Interviewer: The target is an MmpS family transport accessory protein from Streptomyces, possibly a single domain of it, and the binder is a nanobody.

Target sequence: MRYEVTGTAESVSIAYSTWQDGDQSTSQVTARSLPWTKEVTAKGFMKGATLGVTLGESGGEVACSVIVDDQPPRRATASGAFATATCSGS

Starting nanobody: QVQLVETGGGLVQAGGSLRLSCATSGFTFDVYIGGWYRQAPGKERELVASINFNGDTYYADSVKGRFTISRDNAKNTISLEMNSLKPDDTAVYYCNIRPFPNFGEQNWGQGTQVTVSS

What is the site like?

Designer: It is a face of beta strands with adjoining loops, rich in small side chains. At the start, the nanobody's CDR2 lies around target S13, A15, T54 and F82, its CDR3 spans target Y16, T50, G52 and T84, and its CDR1 reaches target T26. Numbering runs sequentially along each chain, without an antibody scheme. All structures and outcomes here are model predictions, not measurements.

Interviewer: With the starting nanobody as the reference, what does I33→T + F100→K + P101→R + F103→V do?

Designer: Predicted affinity is much lower. In the reference's CDR3, F100 rests on target A15, Y16, T26 and T50, P101 on target T50, and F103 on target G52 and T84. The variant cannot be placed reliably. Charged side chains may suit this uncharged patch poorly, though no mutation is isolated.

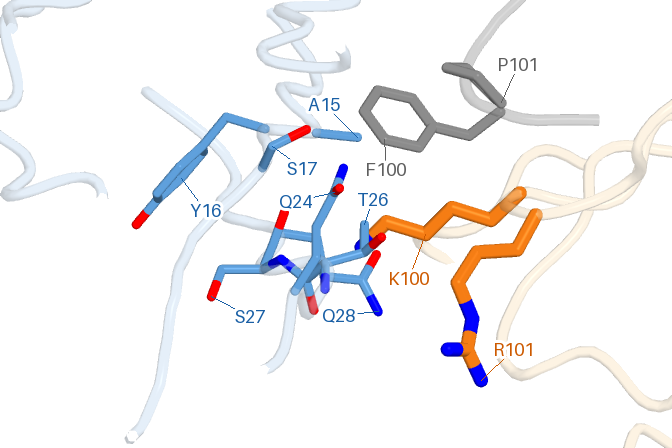
Binder F100→K + P101→R, overlaid on the reference pose, with old side chains gray, new ones orange, and target residues including A15, Y16 and T26 blue. These views use one predicted model apiece and draw its polar contacts as dashes; the discussion ignores those that don't recur across predictions.

Interviewer: What about I33→T + T57→G + F100→Y + F103→P?

Designer: That is computed to be strongly unfavorable, and no dependable complex emerges. Binder I33 and T57 only graze the target in the reference. Tyrosine keeps a ring at binder position 100, but proline removes the one over target G52 and may reshape CDR3.

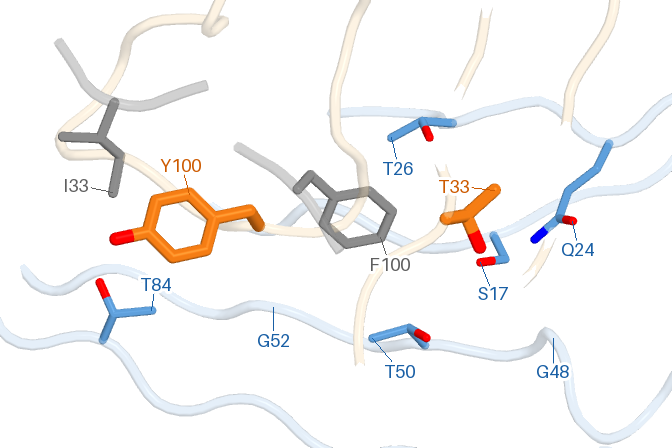
Binder F100→Y + I33→T near target T26, T50, G52 and T84.

Interviewer: And I33→T + Y58→W + F100→I + F103→R?

Designer: By the model, it is far less likely to bind, and its position is uncertain. Binder Y58, which leans on target F82, grows larger while both CDR3 phenylalanines disappear. Losing their broad, flat surfaces is a plausible cause.

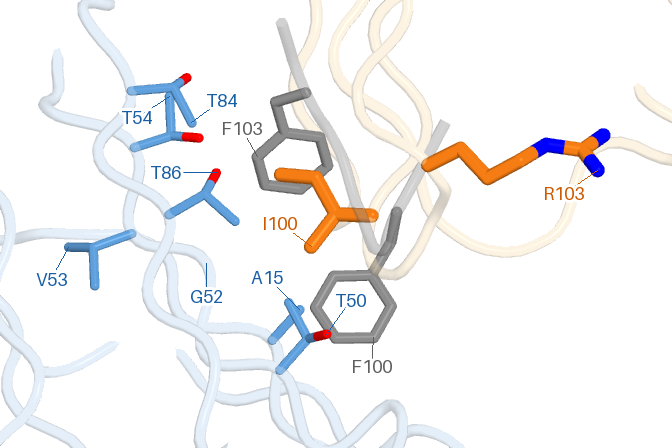
Binder F100→I + F103→R near target A15, T50, G52 and T84.

Interviewer: How does F53→Y + Y58→L fare?

Designer: Predicted affinity is higher, and this becomes the reference. In CDR2, Y53 keeps the ring's contacts with target S13, I14, A15 and Q28, and adds hydrogen bonds to the target's S13 backbone and T54. Binder L58 meets target A81 as well as F82, while binder S50, N52 and D56 also settle against that phenylalanine. Either the new bonds or the closer packing could be responsible.

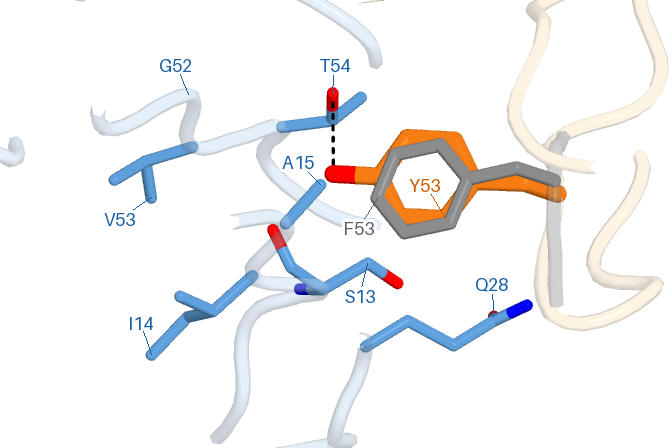
Binder F53→Y among target S13, I14, A15, Q28 and T54.

Interviewer: What happens with N52→D + D56→Q + L58→P + F103→S?

Designer: The set is predicted to be very harmful, leaving no trustworthy pose. It alters three binder residues around target F82, and serine probably cannot cover target G52 and T84 as binder F103 does. Proline may also strain the backbone.

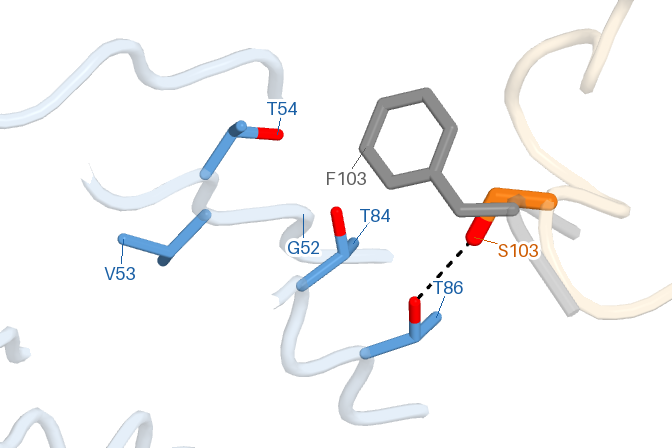
Binder F103→S beside target G52, T54 and T84.

Interviewer: And F29→D + Y53→F + N54→F + R98→E?

Designer: Predicted affinity is far lower, with no clear placement. Binder F29 and R98 have no lasting target contact in the reference. The other mutations remove the hydroxyl of binder Y53 and the amide of binder N54, which hydrogen-bonds to target S13 and T30, so lost polar pairing may contribute.

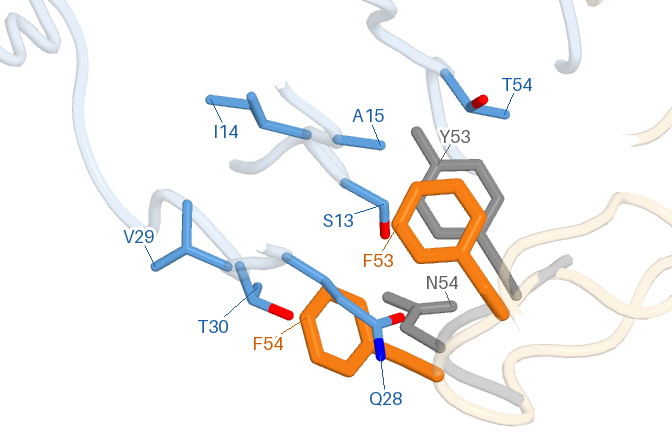
Binder Y53→F + N54→F near target S13, Q28, T30 and T54.

Interviewer: What comes of N54→H + F100→L + P101→S + F103→R?

Designer: It is much less likely to bind, by the model, which finds no convincing complex. The CDR3 residues covering target A15, T50 and G52 all change, along with a hydrogen-bonding residue in CDR2. Giving up proline could also loosen the loop.

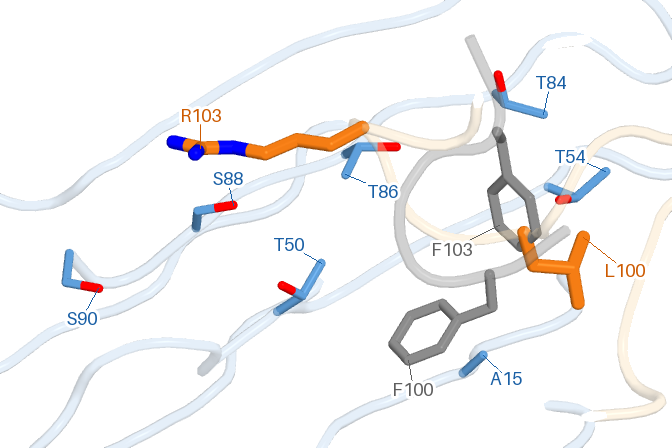
Binder F100→L + F103→R, overlaid on the reference pose, near target A15, T50 and T84.

Interviewer: What does N52→A do?

Designer: It is computed to be favorable and joins the reference. Binder N52 hydrogen-bonds to target S13 and touches target T54 and F82, whereas alanine keeps only the F82 contact. However, binder N54 now presses against target S13, and binder F100 against target G52. The smaller side chain may let the surfaces seat more closely, outweighing a hydrogen bond.

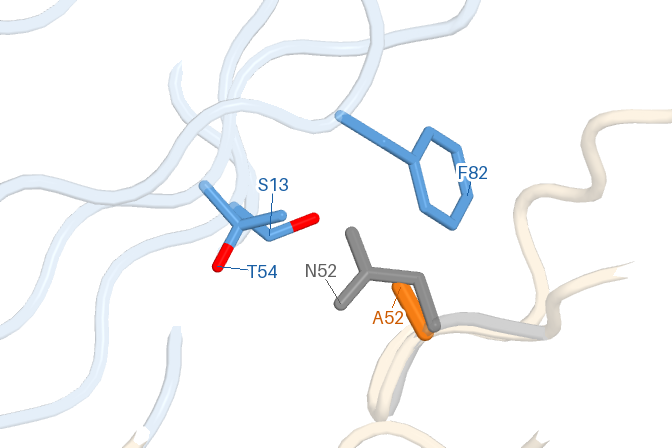
Binder N52→A beside target S13, T54 and F82.

Interviewer: How about A52→T + R98→S?

Designer: The pair is predicted to be very harmful. Binder T52 still touches target F82, and binder F103 gains target A15, but binder I33 loses target T54 and binder F100 loses target G52. A branched side chain may wedge the surfaces apart. Binder R98 only brushes target T84, yet its replacement could matter too.

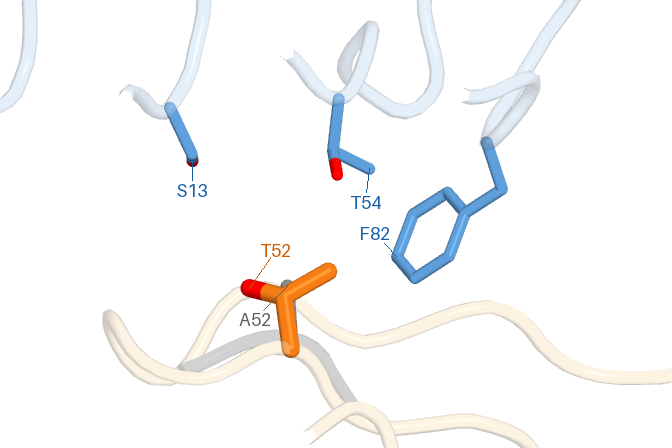
Binder A52→T beside target S13, T54 and F82.

Interviewer: And D30→N + A52→N + Y53→F + D56→E?

Designer: Predicted affinity is much lower. Binder F53 keeps most of the tyrosine's packing but neither hydrogen bond, and binder E56 only skims target F82. With asparagine back at binder position 52, the two contacts that came with alanine vanish. Any of these losses could contribute.

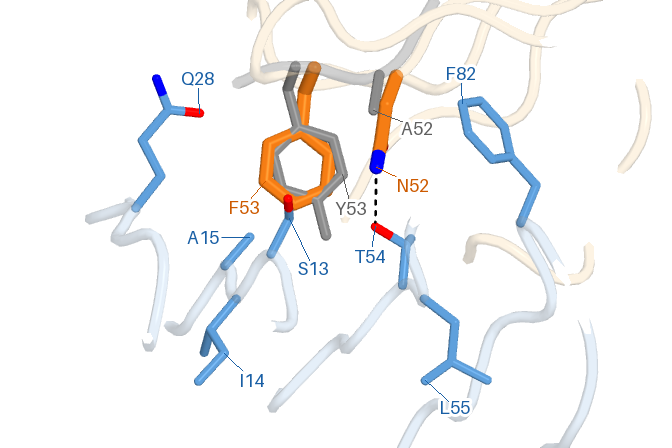
Binder Y53→F + A52→N near target S13, Q28, T54 and F82.

Interviewer: What is the result of A52→F + Y53→H + T57→H + L58→S?

Designer: It is computed to be highly unfavorable, without a reliable pose. Phenylalanine probably crowds the space alanine occupies, and serine offers less surface than binder L58 does to target E57, A81 and F82. Histidine may also fall short of the tyrosine's bonding partners.

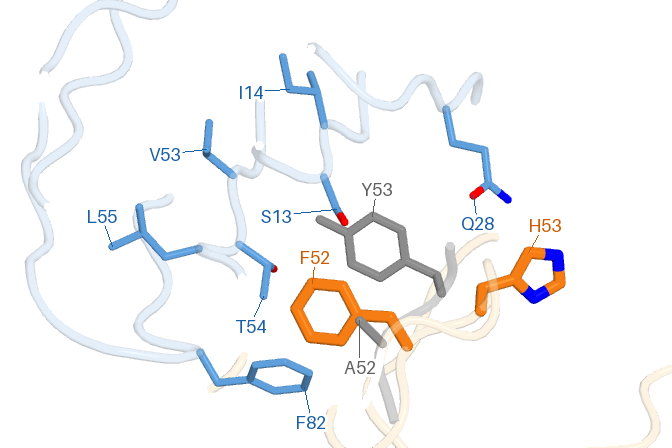
Binder Y53→H + A52→F, overlaid on the reference pose, near target S13, T54 and F82.

Interviewer: What about F29→D + D30→S + S50→N + N54→T?

Designer: This variant is more likely to bind, by the model, and all four mutations enter the reference. Binder T54 keeps the hydrogen bond and packing with target S13, though the bond to target T30 goes. Binder N50 stays against target F82, now joined by binder I33. In CDR1, D29 lightly touches target T26 and S30 has no steady partner. These modest shifts do not single out a cause.

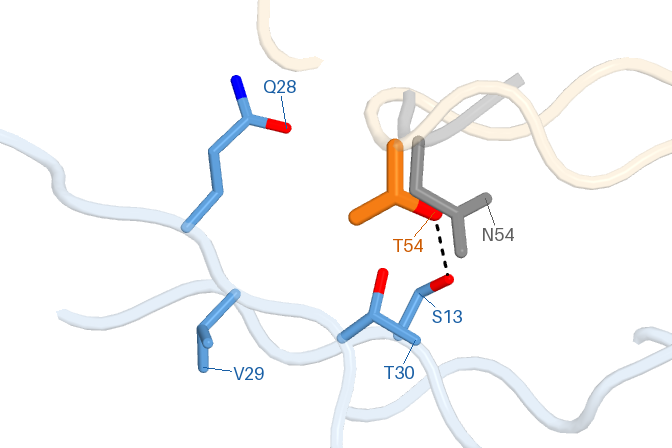
Binder N54→T near target S13, Q28 and T30.

Interviewer: How does S30→M + N50→T + I51→V + F103→W compare?

Designer: Its predicted affinity is far lower. Binder W103 touches target T84 but no longer G52. Binder I33 also loses target T54 and F82, and binder F100 loses target Y16. The larger ring may lift its neighbors away, although the CDR2 mutations beside target F82 could share the blame.

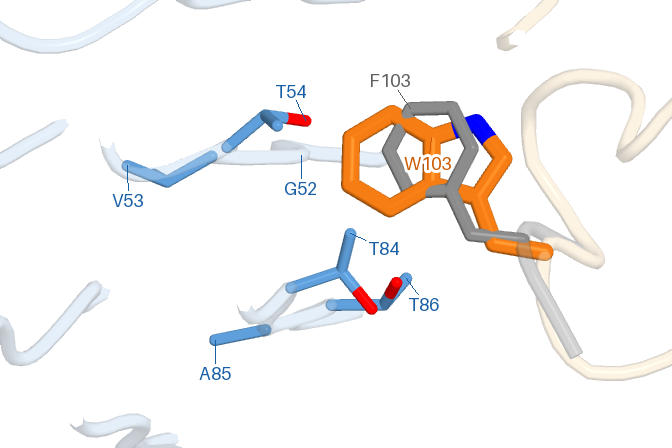
Binder F103→W near target G52, T54 and T84.

Interviewer: And R98→S + F103→N?

Designer: Together they are predicted to be severely harmful, and the model cannot settle on a pose. Target G52 has no side chain, leaving a flat spot that a phenyl ring probably covers better than a small amide. This trial does not separate that from losing binder R98.

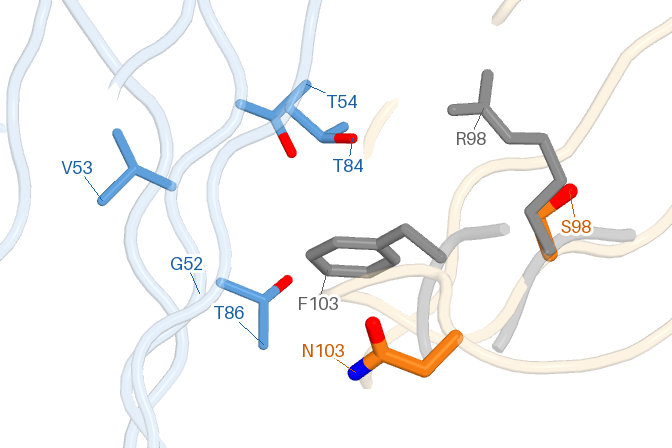
Binder F103→N + R98→S, overlaid on the reference pose, near target G52, T84 and T86.

Interviewer: What does Y53→F + T54→F + D56→G + L58→Y give?

Designer: A nanobody much less likely to bind, by the model, with no credible placement. The CDR2 residues that hydrogen-bond to target S13 both lose their hydroxyls, and two neighbors of target F82 change. Extra aromatic surface apparently cannot compensate.

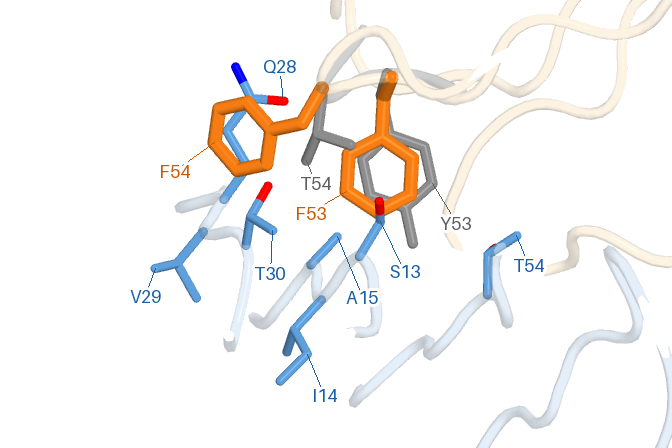
Binder Y53→F + T54→F near target S13, Q28, T30 and T54.

Interviewer: What about N50→S + A52→N + Y53→F + T54→N?

Designer: Restoring these starting residues is computed to be strongly unfavorable. Binder N52 regains a hydrogen bond to target S13, and binder N54 one to target T30. However, the tyrosine's bonds disappear and binder I33 leaves target F82. Where a hydrogen bond sits seems to matter more than simply having one.

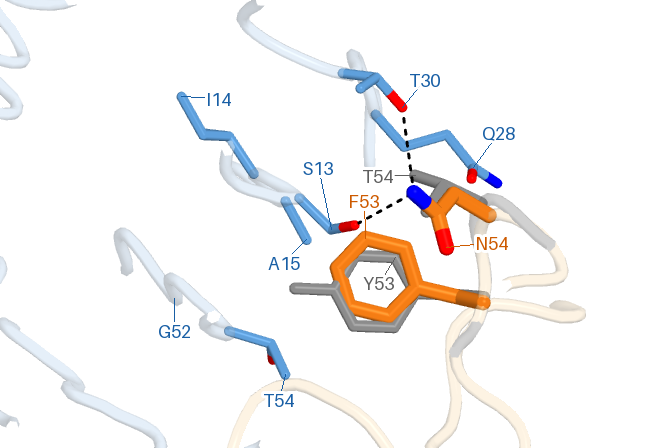
Binder Y53→F + T54→N near target S13, A15, T30 and T54.

Interviewer: How does I51→Y + Y53→L + R98→S + F103→H turn out?

Designer: Predicted affinity is much lower, and the complex is uncertain. Leucine cannot supply the side-chain hydrogen bonding of binder Y53, and histidine puts a more polar ring at binder position 103. Binder I51 scarcely meets target F82, so tyrosine there may instead disturb the nanobody's own packing.

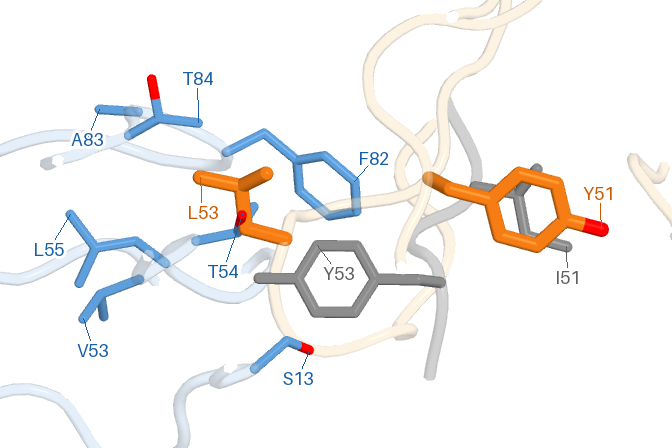
Binder Y53→L + I51→Y, overlaid on the reference pose, near target S13, T54 and F82.

Interviewer: And I33→W + N50→W + Y53→M + F100→N?

Designer: That is predicted to be very harmful, with no well-defined pose. Two tryptophans may overfill the space beside target F82, while binder positions 53 and 100 lose the rings that lie over target A15.

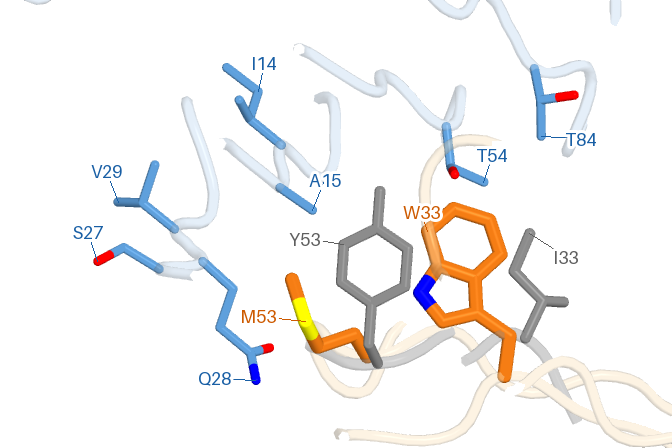
Binder Y53→M + I33→W, overlaid on the reference pose, near target A15, Q28, T54 and T84.

Interviewer: What does N50→Y do?

Designer: It is computed to be strongly unfavorable. Binder Y50 still lies against target F82, binder D29 gains a hydrogen bond to target T26, and binder K64 forms a salt bridge with target E57. The contacts do not explain this result.

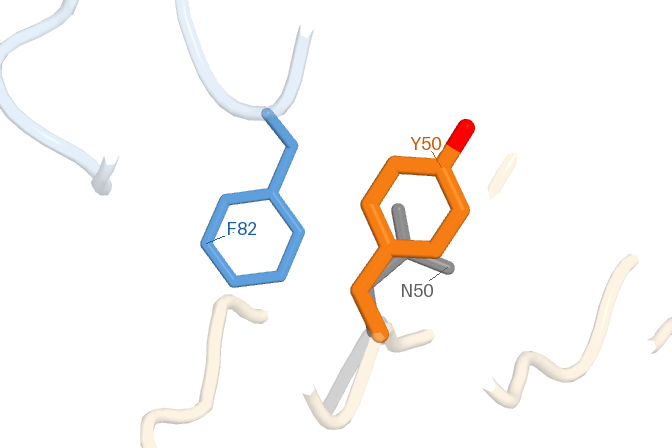
Binder N50→Y beside target F82.

Interviewer: Which design is best overall?

Designer: The one carrying F29→D + D30→S + S50→N + N52→A + F53→Y + N54→T + Y58→L. Its predicted affinity is far higher than the starting nanobody's, and its interface is modelled with confidence.

Final sequence: QVQLVETGGGLVQAGGSLRLSCATSGFTDSVYIGGWYRQAPGKERELVANIAYTGDTLYADSVKGRFTISRDNAKNTISLEMNSLKPDDTAVYYCNIRPFPNFGEQNWGQGTQVTVSS

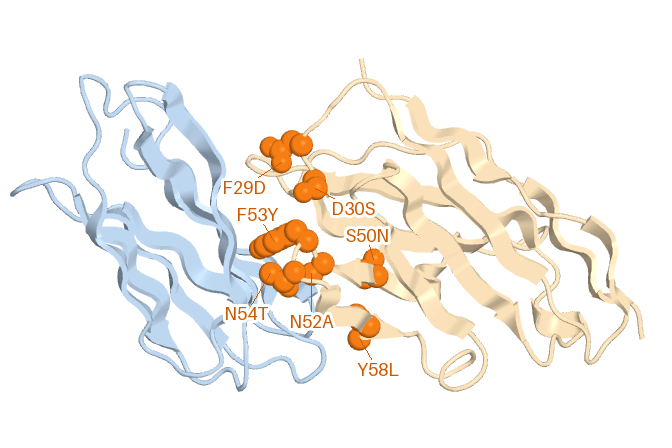
The whole final complex, with the target pale blue, the binder pale orange, and side chains that differ from the start as orange spheres.

Interviewer: So what does this target want from a binder?

Designer: The predictions favor rings laid across its small strand residues. Binder Y53 covers target S13 to A15 while hydrogen-bonding to the target's S13 backbone and T54, and a small polar residue at binder position 54 also bonds to target S13. In CDR3, the favored set is F100, P101 and F103, over target Y16, T50, G52 and T84, although none is ever mutated alone.

Around target F82, they favor modestly sized binder side chains: I33, N50, A52, D56 and L58. The cleanest evidence is for alanine over asparagine at binder position 52, and against tyrosine at binder position 50. The combined mutations further suggest avoiding bulk beside target F82, loss of the hydroxyl on binder Y53, and charged or small replacements for the CDR3 phenylalanines.